# Shaping a minibinder for an anti-sigmaB factor antagonist

The target, an anti-sigmaB factor antagonist from Bacillaceae: MFLYELAKNGQNVDVYFKGDLDIEATEAMEAMFQEIRCFHTVSFDLSAVPFVDSTGIGLLVHFIDALKEDGKQVMIFGIQPEVNEVFRIVQLEEILGVPMFCQSRGDQLE

The starting binder, 75 residues long: NDDERERIERLVRYFEPWFDRFRDIFEDLLDDLKNGKGGFFDSPRILDRFKKMFDRSKERFDEYIEEKRKKAEEQ

Co-folded model of the target and the binder:
């Protein structure tokens, strides 16, 4: 089962995904997208996402492209090693054009 | 219903070229391996894992769409 939780802070929202990112995530991702449209900065945390397949990556690209077209700033944190291997194979950072990190957002603070 | 049928068909239109993109990436990586340009991404083990992931993803996508189409036709 794929789930999301939101942490809202002013014009910022942190989206915490949990579970496998594959075709079964479609309805949750659609619901998430509608719920976060009012925020300006969106961070996605994938630290509880142990698996991704090509369909799951397609969902990510689809919704992140839509957020960028709405003028939002988007960042991705918490990418696990095996998931990052897949992301590197498909050159996801180049496709998305957003900052992507293996570390959690908290580790990026100075 | 008709709204759900349209949503399903939009998913199909999005994902068809997306799967073509993954196939093209695999073919490019395979070419690089043949030409001795291999890096971390071009090892036979990694290419095999990528191919298996693609095949399973496509199969699951096709099953998902078939299931959703059937449900939309019943309503």
């Amino acid at each position: 089962m794929f789930l999301y939780e939101l942490a809202k802070n002013g014009q910022n929202v942190d989206v915490y995904f949990k579970g496998d990112l594959d075709i079964e995530a479609t309805e949750a991702m659609e619901a998430m997208f509608q719920e976060i449209r009012c925020f300006h900065t969106v961070s996605f945390d994938l630290s509880a996402v142990p698996f991704v397949d090509s369909t799951g990556i397609g969902l990510l690209v689809h919704f992140i492209d839509a957020l960028k077209e709405d003028g939002k700033q988007v960042m991705i944190f918490g990418i696990q090693p095996e998931v990052n291997e897949v992301f590197r194979i498909v050159q996801l950072e180049e496709i998305l054009g957003v900052p992507m990190f293996c570390q959690s957002r908290g580790d990026q603070l100075e | 219903n008709d709204d759900e049928r349209e949503r399903i068909e939009r998913l199909v239109r999005y994902f068809e070229p997306w799967f073509d993109r993954f196939r093209d990436i695999f073919e490019d990586l395979l070419d690089d391996l043949k030409n001795g340009k291999g890096g971390f991404f071009d090892s036979p083990r990694i290419l095999d894992r990528f191919k298996k992931m693609f095949d399973r993803s496509k199969e699951r996508f096709d099953e998902y769409i078939e299931e959703k189409r059937k449900k939309a036709e019943e309503q």

The binder lays two helices across the site. Helix 1 brings aromatic rings to the target's Ser54 to His62 stretch and the hydrophobic patch around Val90. Helix 2 covers the target's Ile23 and Ile89 and meets acidic residues such as Asp22, Glu27 and Asp53. Every structure here is modelled, and every verdict on binding is a prediction from those models, not a measurement.

## Helix 2 and the acidic edge

What does F22W + M53N + Y64N do to the starting design? It is predicted to destabilize the complex. The binder's Trp22 covers the same target residues as phenylalanine did, and Asn53 hydrogen-bonds to the target backbone but leaves Val86. Binder Asn64 trades the tyrosine's hydrogen bond to target Glu27 for one to Glu24. The new polar contacts may not repay the lost nonpolar surface.

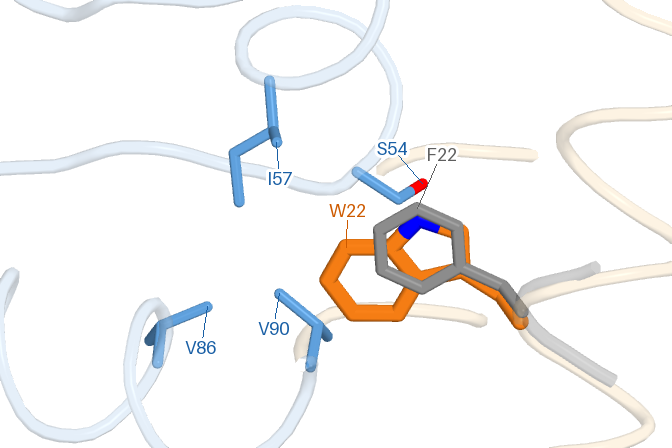
F22W beside target Ser54, Ile57, Val86 and Val90, with the old side chain gray, the new one orange and target residues blue. Only one of the repeated predictions is pictured each time, with dashes for its possible hydrogen bonds; the text follows the consensus of the predictions, so the two can differ.

How does R60K + E67R, both in helix 2, compare? Predicted affinity is higher, and this becomes the running best. The binder's Lys60 keeps arginine's salt bridges to target Asp22 and Asp53, while Arg67 reaches target Glu24, where glutamate had no steady partner. Reversing a negative charge beside an acidic surface is the likely benefit, though neither swap is tested alone.

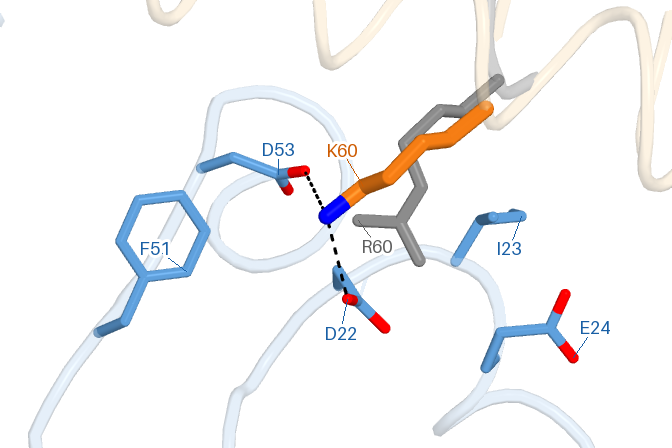
R60K with target Asp22, Ile23, Glu24, Phe51 and Asp53.

## The centre of the site

What about L11K + F15Y in helix 1? The modelled interface deteriorates. The binder's Lys11 adds a salt bridge to target Glu30, and Tyr15 hydrogen-bonds to the backbone of target Thr55 but loses phenylalanine's contact with Leu59. The hydroxyl may demand more room than this spot offers.

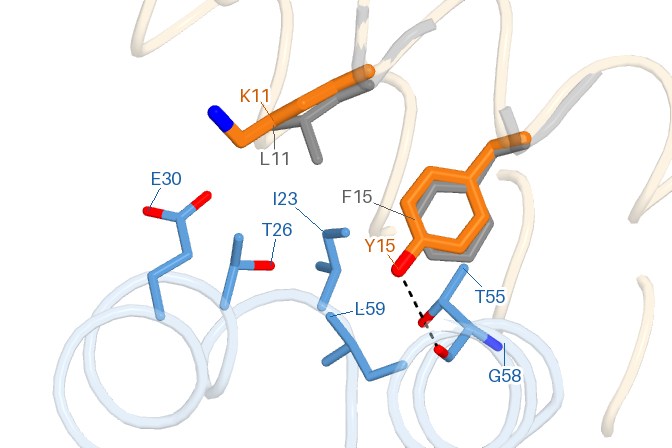
F15Y and L11K with target Ile23, Thr26, Glu30, Thr55, Gly58 and Leu59.

Where does F41L + M53F, in the loop and helix 2, lead? This variant is expected to be a much weaker binder. Its Leu41 touches target Ile89 instead of Arg88, and its Phe53 adds target Val52 and Val86 to methionine's partners. The contacts do not explain the loss, although a rigid ring may fit less easily than a flexible chain.

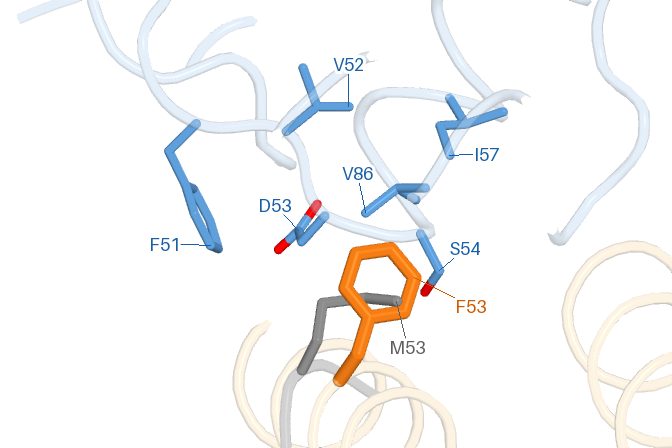
M53F among target Phe51, Val52, Asp53, Ser54, Ile57 and Val86.

And L11R + F22Y + M53I? Predicted affinity is far lower. The binder's Arg11 pairs with target Glu27 and Glu30, and Ile53 exchanges target Ser54 for Val86. However, binder Tyr22 loses target Ile57, and binder Tyr14 and Phe15 both leave target Gly58. Helix 1 seems to gain salt bridges at the expense of its close central fit.

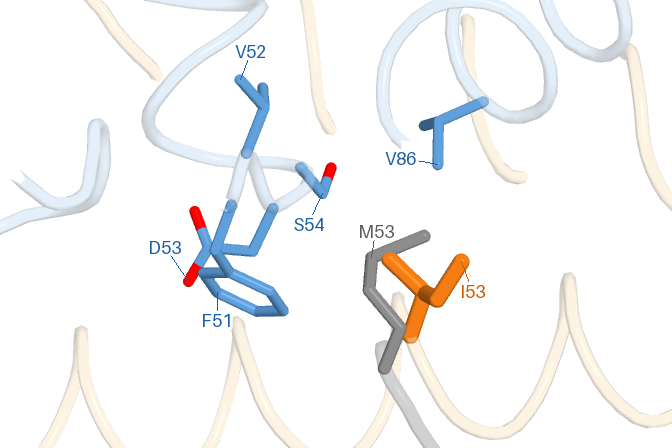
M53I with target Phe51, Val52, Asp53, Ser54 and Val86.

What happens with F22L + S57Y, one swap in each helix? It is predicted to be very harmful, and the model finds no reliable placement for the binder. The binder's Phe22 had covered target Ser54, Ile57 and Val90, while its Ser57 hydrogen-bonded to Asp53 and Ser54. Leucine may underfill the first space, and tyrosine may crowd the second.

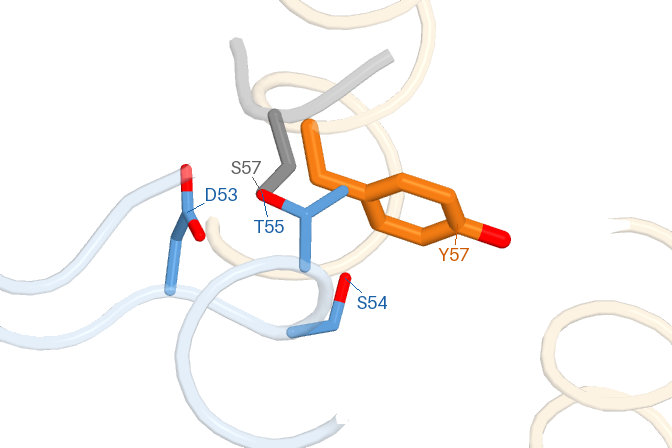
S57Y beside target Asp53, Ser54 and Thr55.

How does the complex respond to F15L + F41M + S57D? The modelled interface deteriorates sharply. The binder's Leu15 no longer reaches target Ile23 or Thr55, and Met41 has no lasting partner. Binder Asp57 still hydrogen-bonds to target Ser54 but puts a negative charge beside Asp53. Repulsion and thinner packing could both contribute.

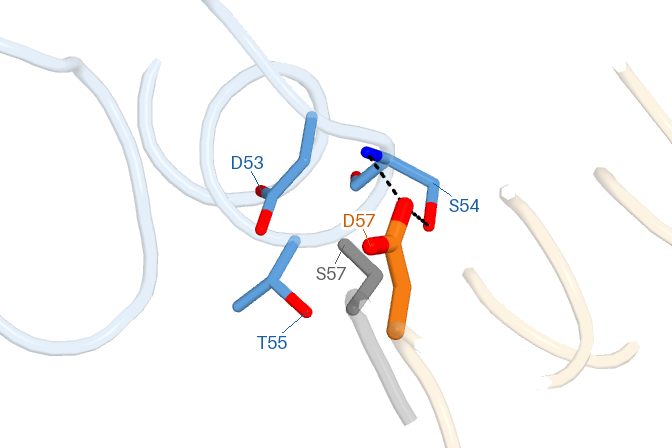
S57D next to target Asp53, Ser54 and Thr55.

What follows from R7A + L11P, early in helix 1? It is predicted to destabilize the complex severely. Alanine removes the binder's Arg7 salt bridges to target Glu27 and Glu30, and proline gives up leucine's contact with target Thr26. Proline also lacks the backbone hydrogen a helix needs, which may be why the nearby binder Tyr14 slips off target Gly58.

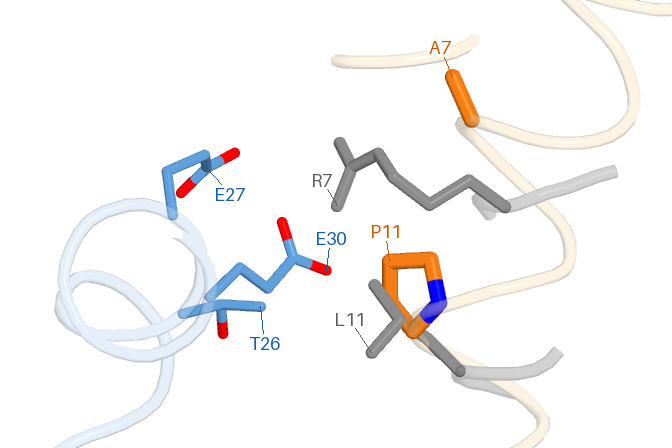
R7A and L11P with target Thr26, Glu27 and Glu30.

What does F15W + F41L bring? Predicted affinity falls steeply, and the binder's position becomes uncertain. Its Phe15 had rested against target Ile23, Thr55, Gly58 and Leu59, where tryptophan's double ring may be too bulky. Yet F41L, which removes the binder's ring from target Arg88, also appeared in an earlier large loss, so the blame cannot be divided.

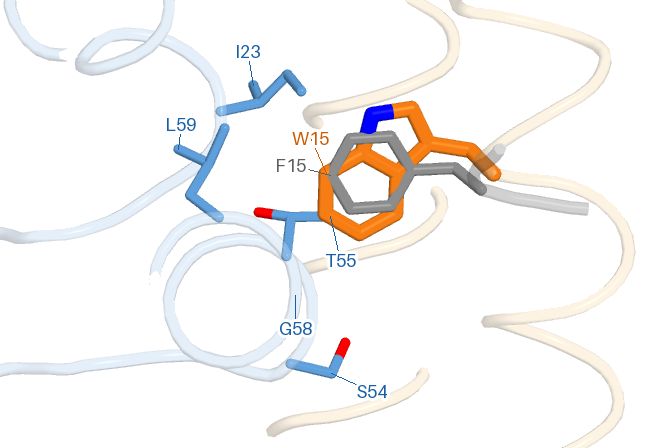
F15W with target Ile23, Ser54, Thr55, Gly58 and Leu59.

## The hydrophobic patch and its surroundings

How does R21H + R67K fare? It is predicted to be harmful. The binder's His21 only grazes target Ile95, as arginine did, but its Lys67 fails to hold the salt bridge to target Glu24. This suggests that arginine's reach matters at position 67, beyond its charge.

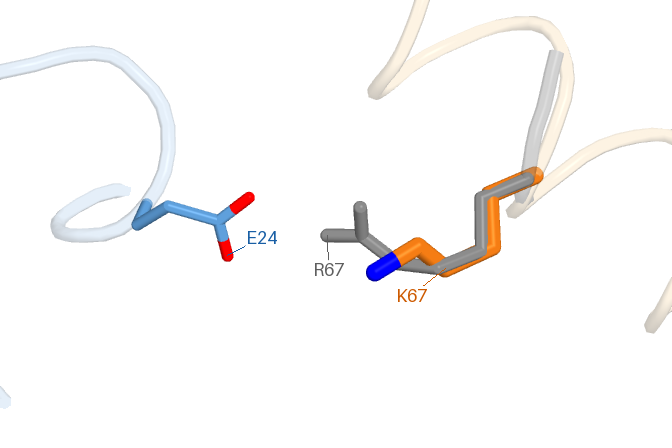
R67K near target Glu24.

What is the effect of F22S + I25E + K68R? A far weaker binder is expected, with no trustworthy docked arrangement. The binder's Phe22 and Ile25 had both covered target Val90, and a small polar residue and an acid are poor substitutes on a greasy surface. That seems a likelier cause than arginine replacing the binder's Lys68, the partner of target Glu27.

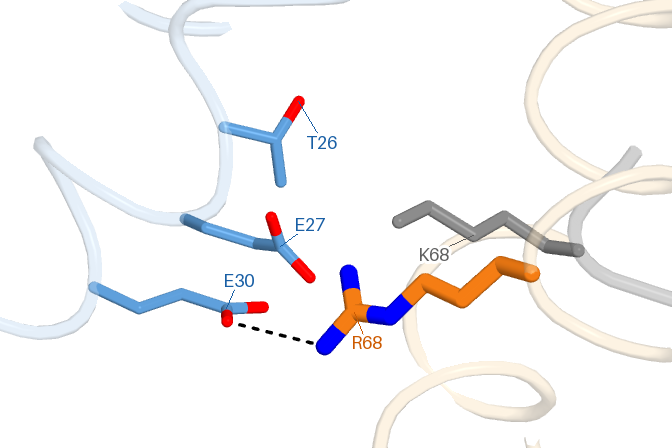
K68R with target Thr26, Glu27 and Glu30.

And if the swaps are Y14Q + F19G + S57Y? They are predicted to destabilize the complex greatly, and again the model cannot settle on a binding mode. The binder loses the Tyr14 ring from target Gly58 and His62, and the Phe19 ring from Thr55. Both variants with tyrosine at binder position 57 end this way, which suggests crowding near target Asp53 without proving it.

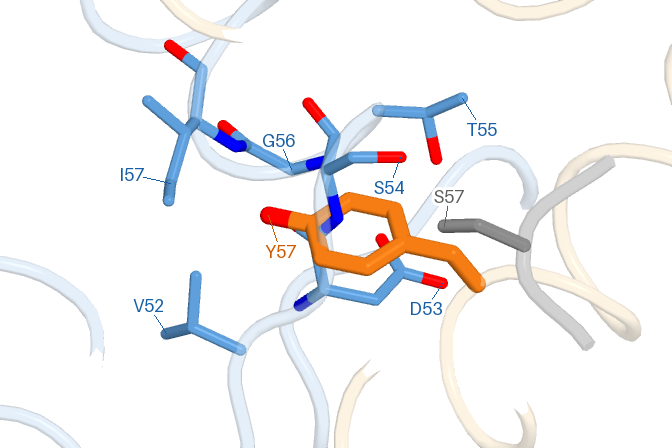
S57Y, laid onto the earlier design's pose, with target Val52, Asp53, Ser54, Thr55, Gly56 and Ile57.

What comes of F15H + R21F + I46K? The modelled interface improves, and all three swaps join the running best. The binder's His15 keeps phenylalanine's partners with a more compact ring. Its Phe21 lies against target Val90 and Ile95, where arginine only brushed Ile95. Binder Lys46 gives up a faint touch on target Ile89 and has no steady partner yet. Better coverage of the hydrophobic patch is a plausible cause, though no swap is isolated.

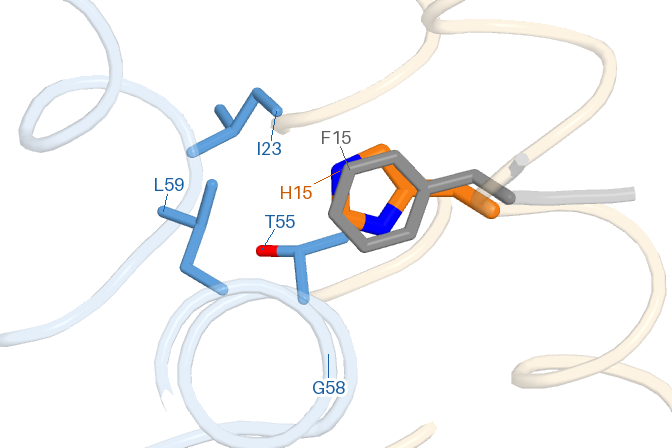
F15H against target Ile23, Thr55, Gly58 and Leu59.

## Around the rim

How does L11F + L29M + K37V measure up? Predicted affinity is lower. The binder's Phe11 keeps target Thr26 and adds Ile23, but binder His15 loses Ile23 and Arg7 loses target Glu27, so the ring may be displacing its neighbours. Binder Met29 skims target Ile89 as leucine did, and position 37 stays out of contact.

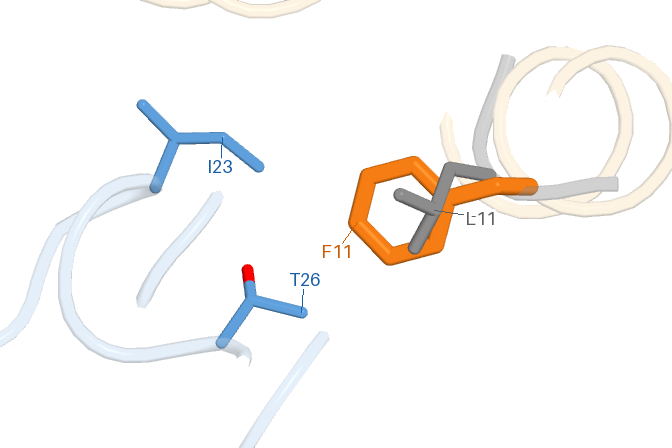
L11F beside target Ile23 and Thr26.

What does N1S + D3E + Y64W change? It is predicted to be harmless, with no clear gain. Binder positions 1 and 3 make no steady contact. The binder's Trp64 stays on target Ile23 and Glu24 and adds Thr26, perhaps offsetting the lost hydrogen bond to Glu27. The running best keeps tyrosine.

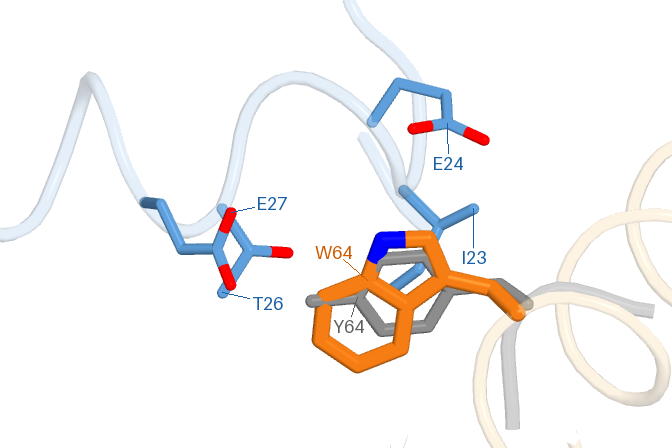
Y64W with target Ile23, Glu24, Thr26 and Glu27.

What about Y14R + I25R + F54Y? Predicted affinity is about the same, so these swaps are not kept. The binder's Arg14 leaves target Gly58 but holds His62, and its Arg25 shifts from target Val90 to Ile89, hydrogen-bonding to the backbone. Binder position 54 remains marginal to target Ser54. Arginine's long stem and polar tip may let it substitute at these edges.

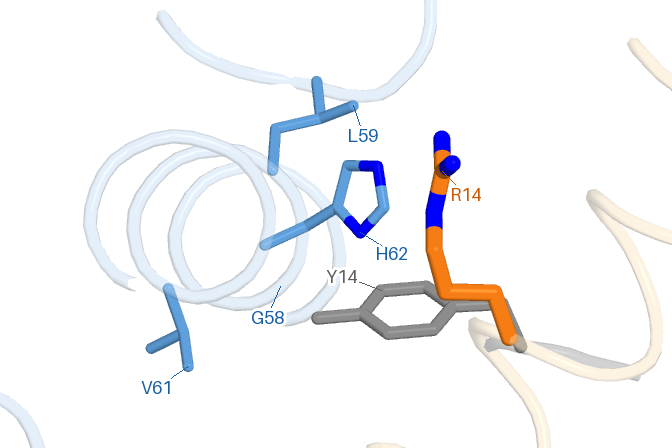
Y14R with target Gly58, Leu59, Val61 and His62.

How do the nonpolar swaps L29M + I65V play out? The modelled interface holds level, and the running best stands. The binder's Met29 loses leucine's faint contact with target Ile89, and its position 65 has no steady partner before or after, so little seems to be at stake.

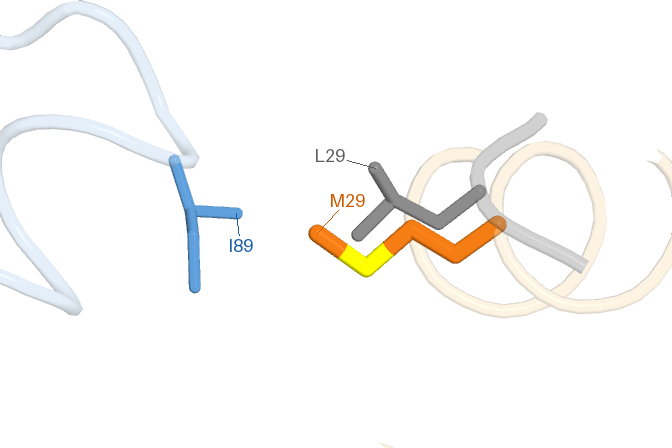
L29M near target Ile89.

What results from P17G + F26H + D31E, all in helix 1? A stronger binder is expected, and this becomes the running best. None of these positions holds a target contact, and elsewhere the binder's Arg7 loses target Glu27 and its Phe40 loses Arg88. The contacts therefore do not explain the gain. Removing a mid-helix proline might let the helix settle better.

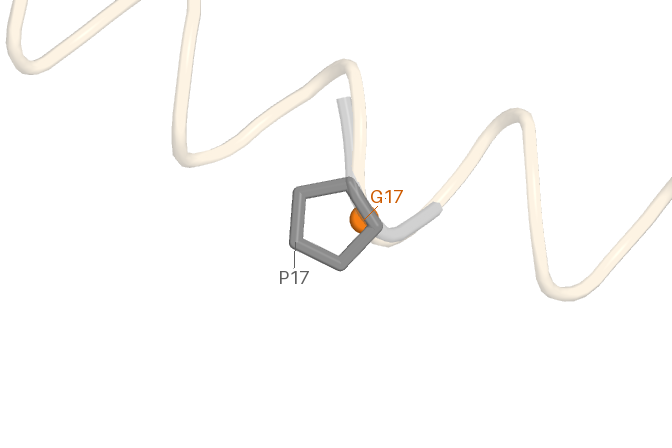
P17G, with no target residue close enough to be drawn.

And what does I8L + G39D + K70R do? Predicted affinity is essentially unchanged, and the swaps are left behind. These binder positions, in helix 1, the loop and helix 2, have no lasting target contact with either side chain.

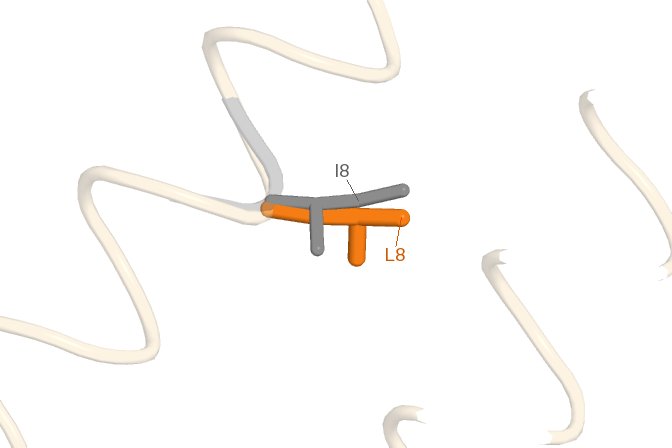
I8L, with no target residue near enough to show.

## The whole interface

The best design carries F15H + P17G + R21F + F26H + D31E + I46K + R60K + E67R. It is expected to be a much stronger binder than the start, and its interface is modelled with confidence.

Its sequence: NDDERERIERLVRYHEGWFDFFRDIHEDLLEDLKNGKGGFFDSPRKLDRFKKMFDRSKEKFDEYIERKRKKAEEQ

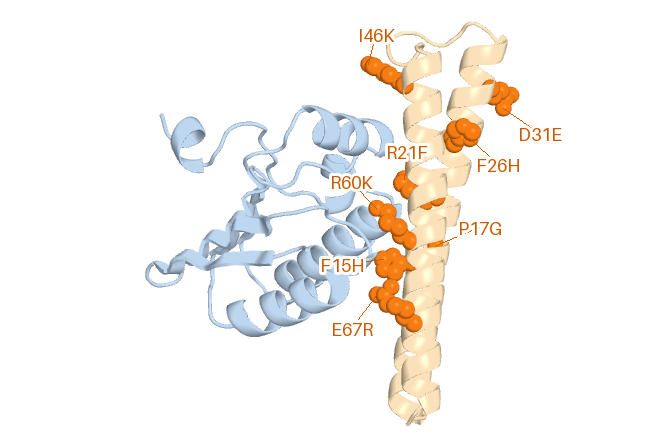
The final complex, with the target pale blue, the binder pale orange and side chains that differ from the start as orange spheres.

The predictions favor a ring-rich helix 1. The binder's Trp18, Phe21 and Phe22 cover the patch formed by target Ile57, Val61, Val90 and Ile95, while Phe19 rests on Ser54 and Thr55. Binder position 15, against target Gly58 and Leu59, appears to suit histidine or phenylalanine. The binder's edge positions 14 and 25 can take arginine, at least together.

On helix 2, the models favor a small, uncharged residue at binder position 57, flexible methionine at 53, and rings at 50, 61 and 64 over target Ile89 and Ile23. Positive charges meet the surrounding target acids: binder Lys60 pairs with Asp22 and Asp53, Arg67 with Glu24, Lys68 with Glu27, and Arg49 and now Lys46 with Glu85. On helix 1, Arg7 pairs with Glu30.

Because the swaps come in groups, the warnings are inferences. The predictions disfavor bulk or negative charge at binder position 57, larger rings at 15, replacing Leu11, Phe22 or Phe41, proline within helix 1, and extra salt bridges that come at the cost of central packing.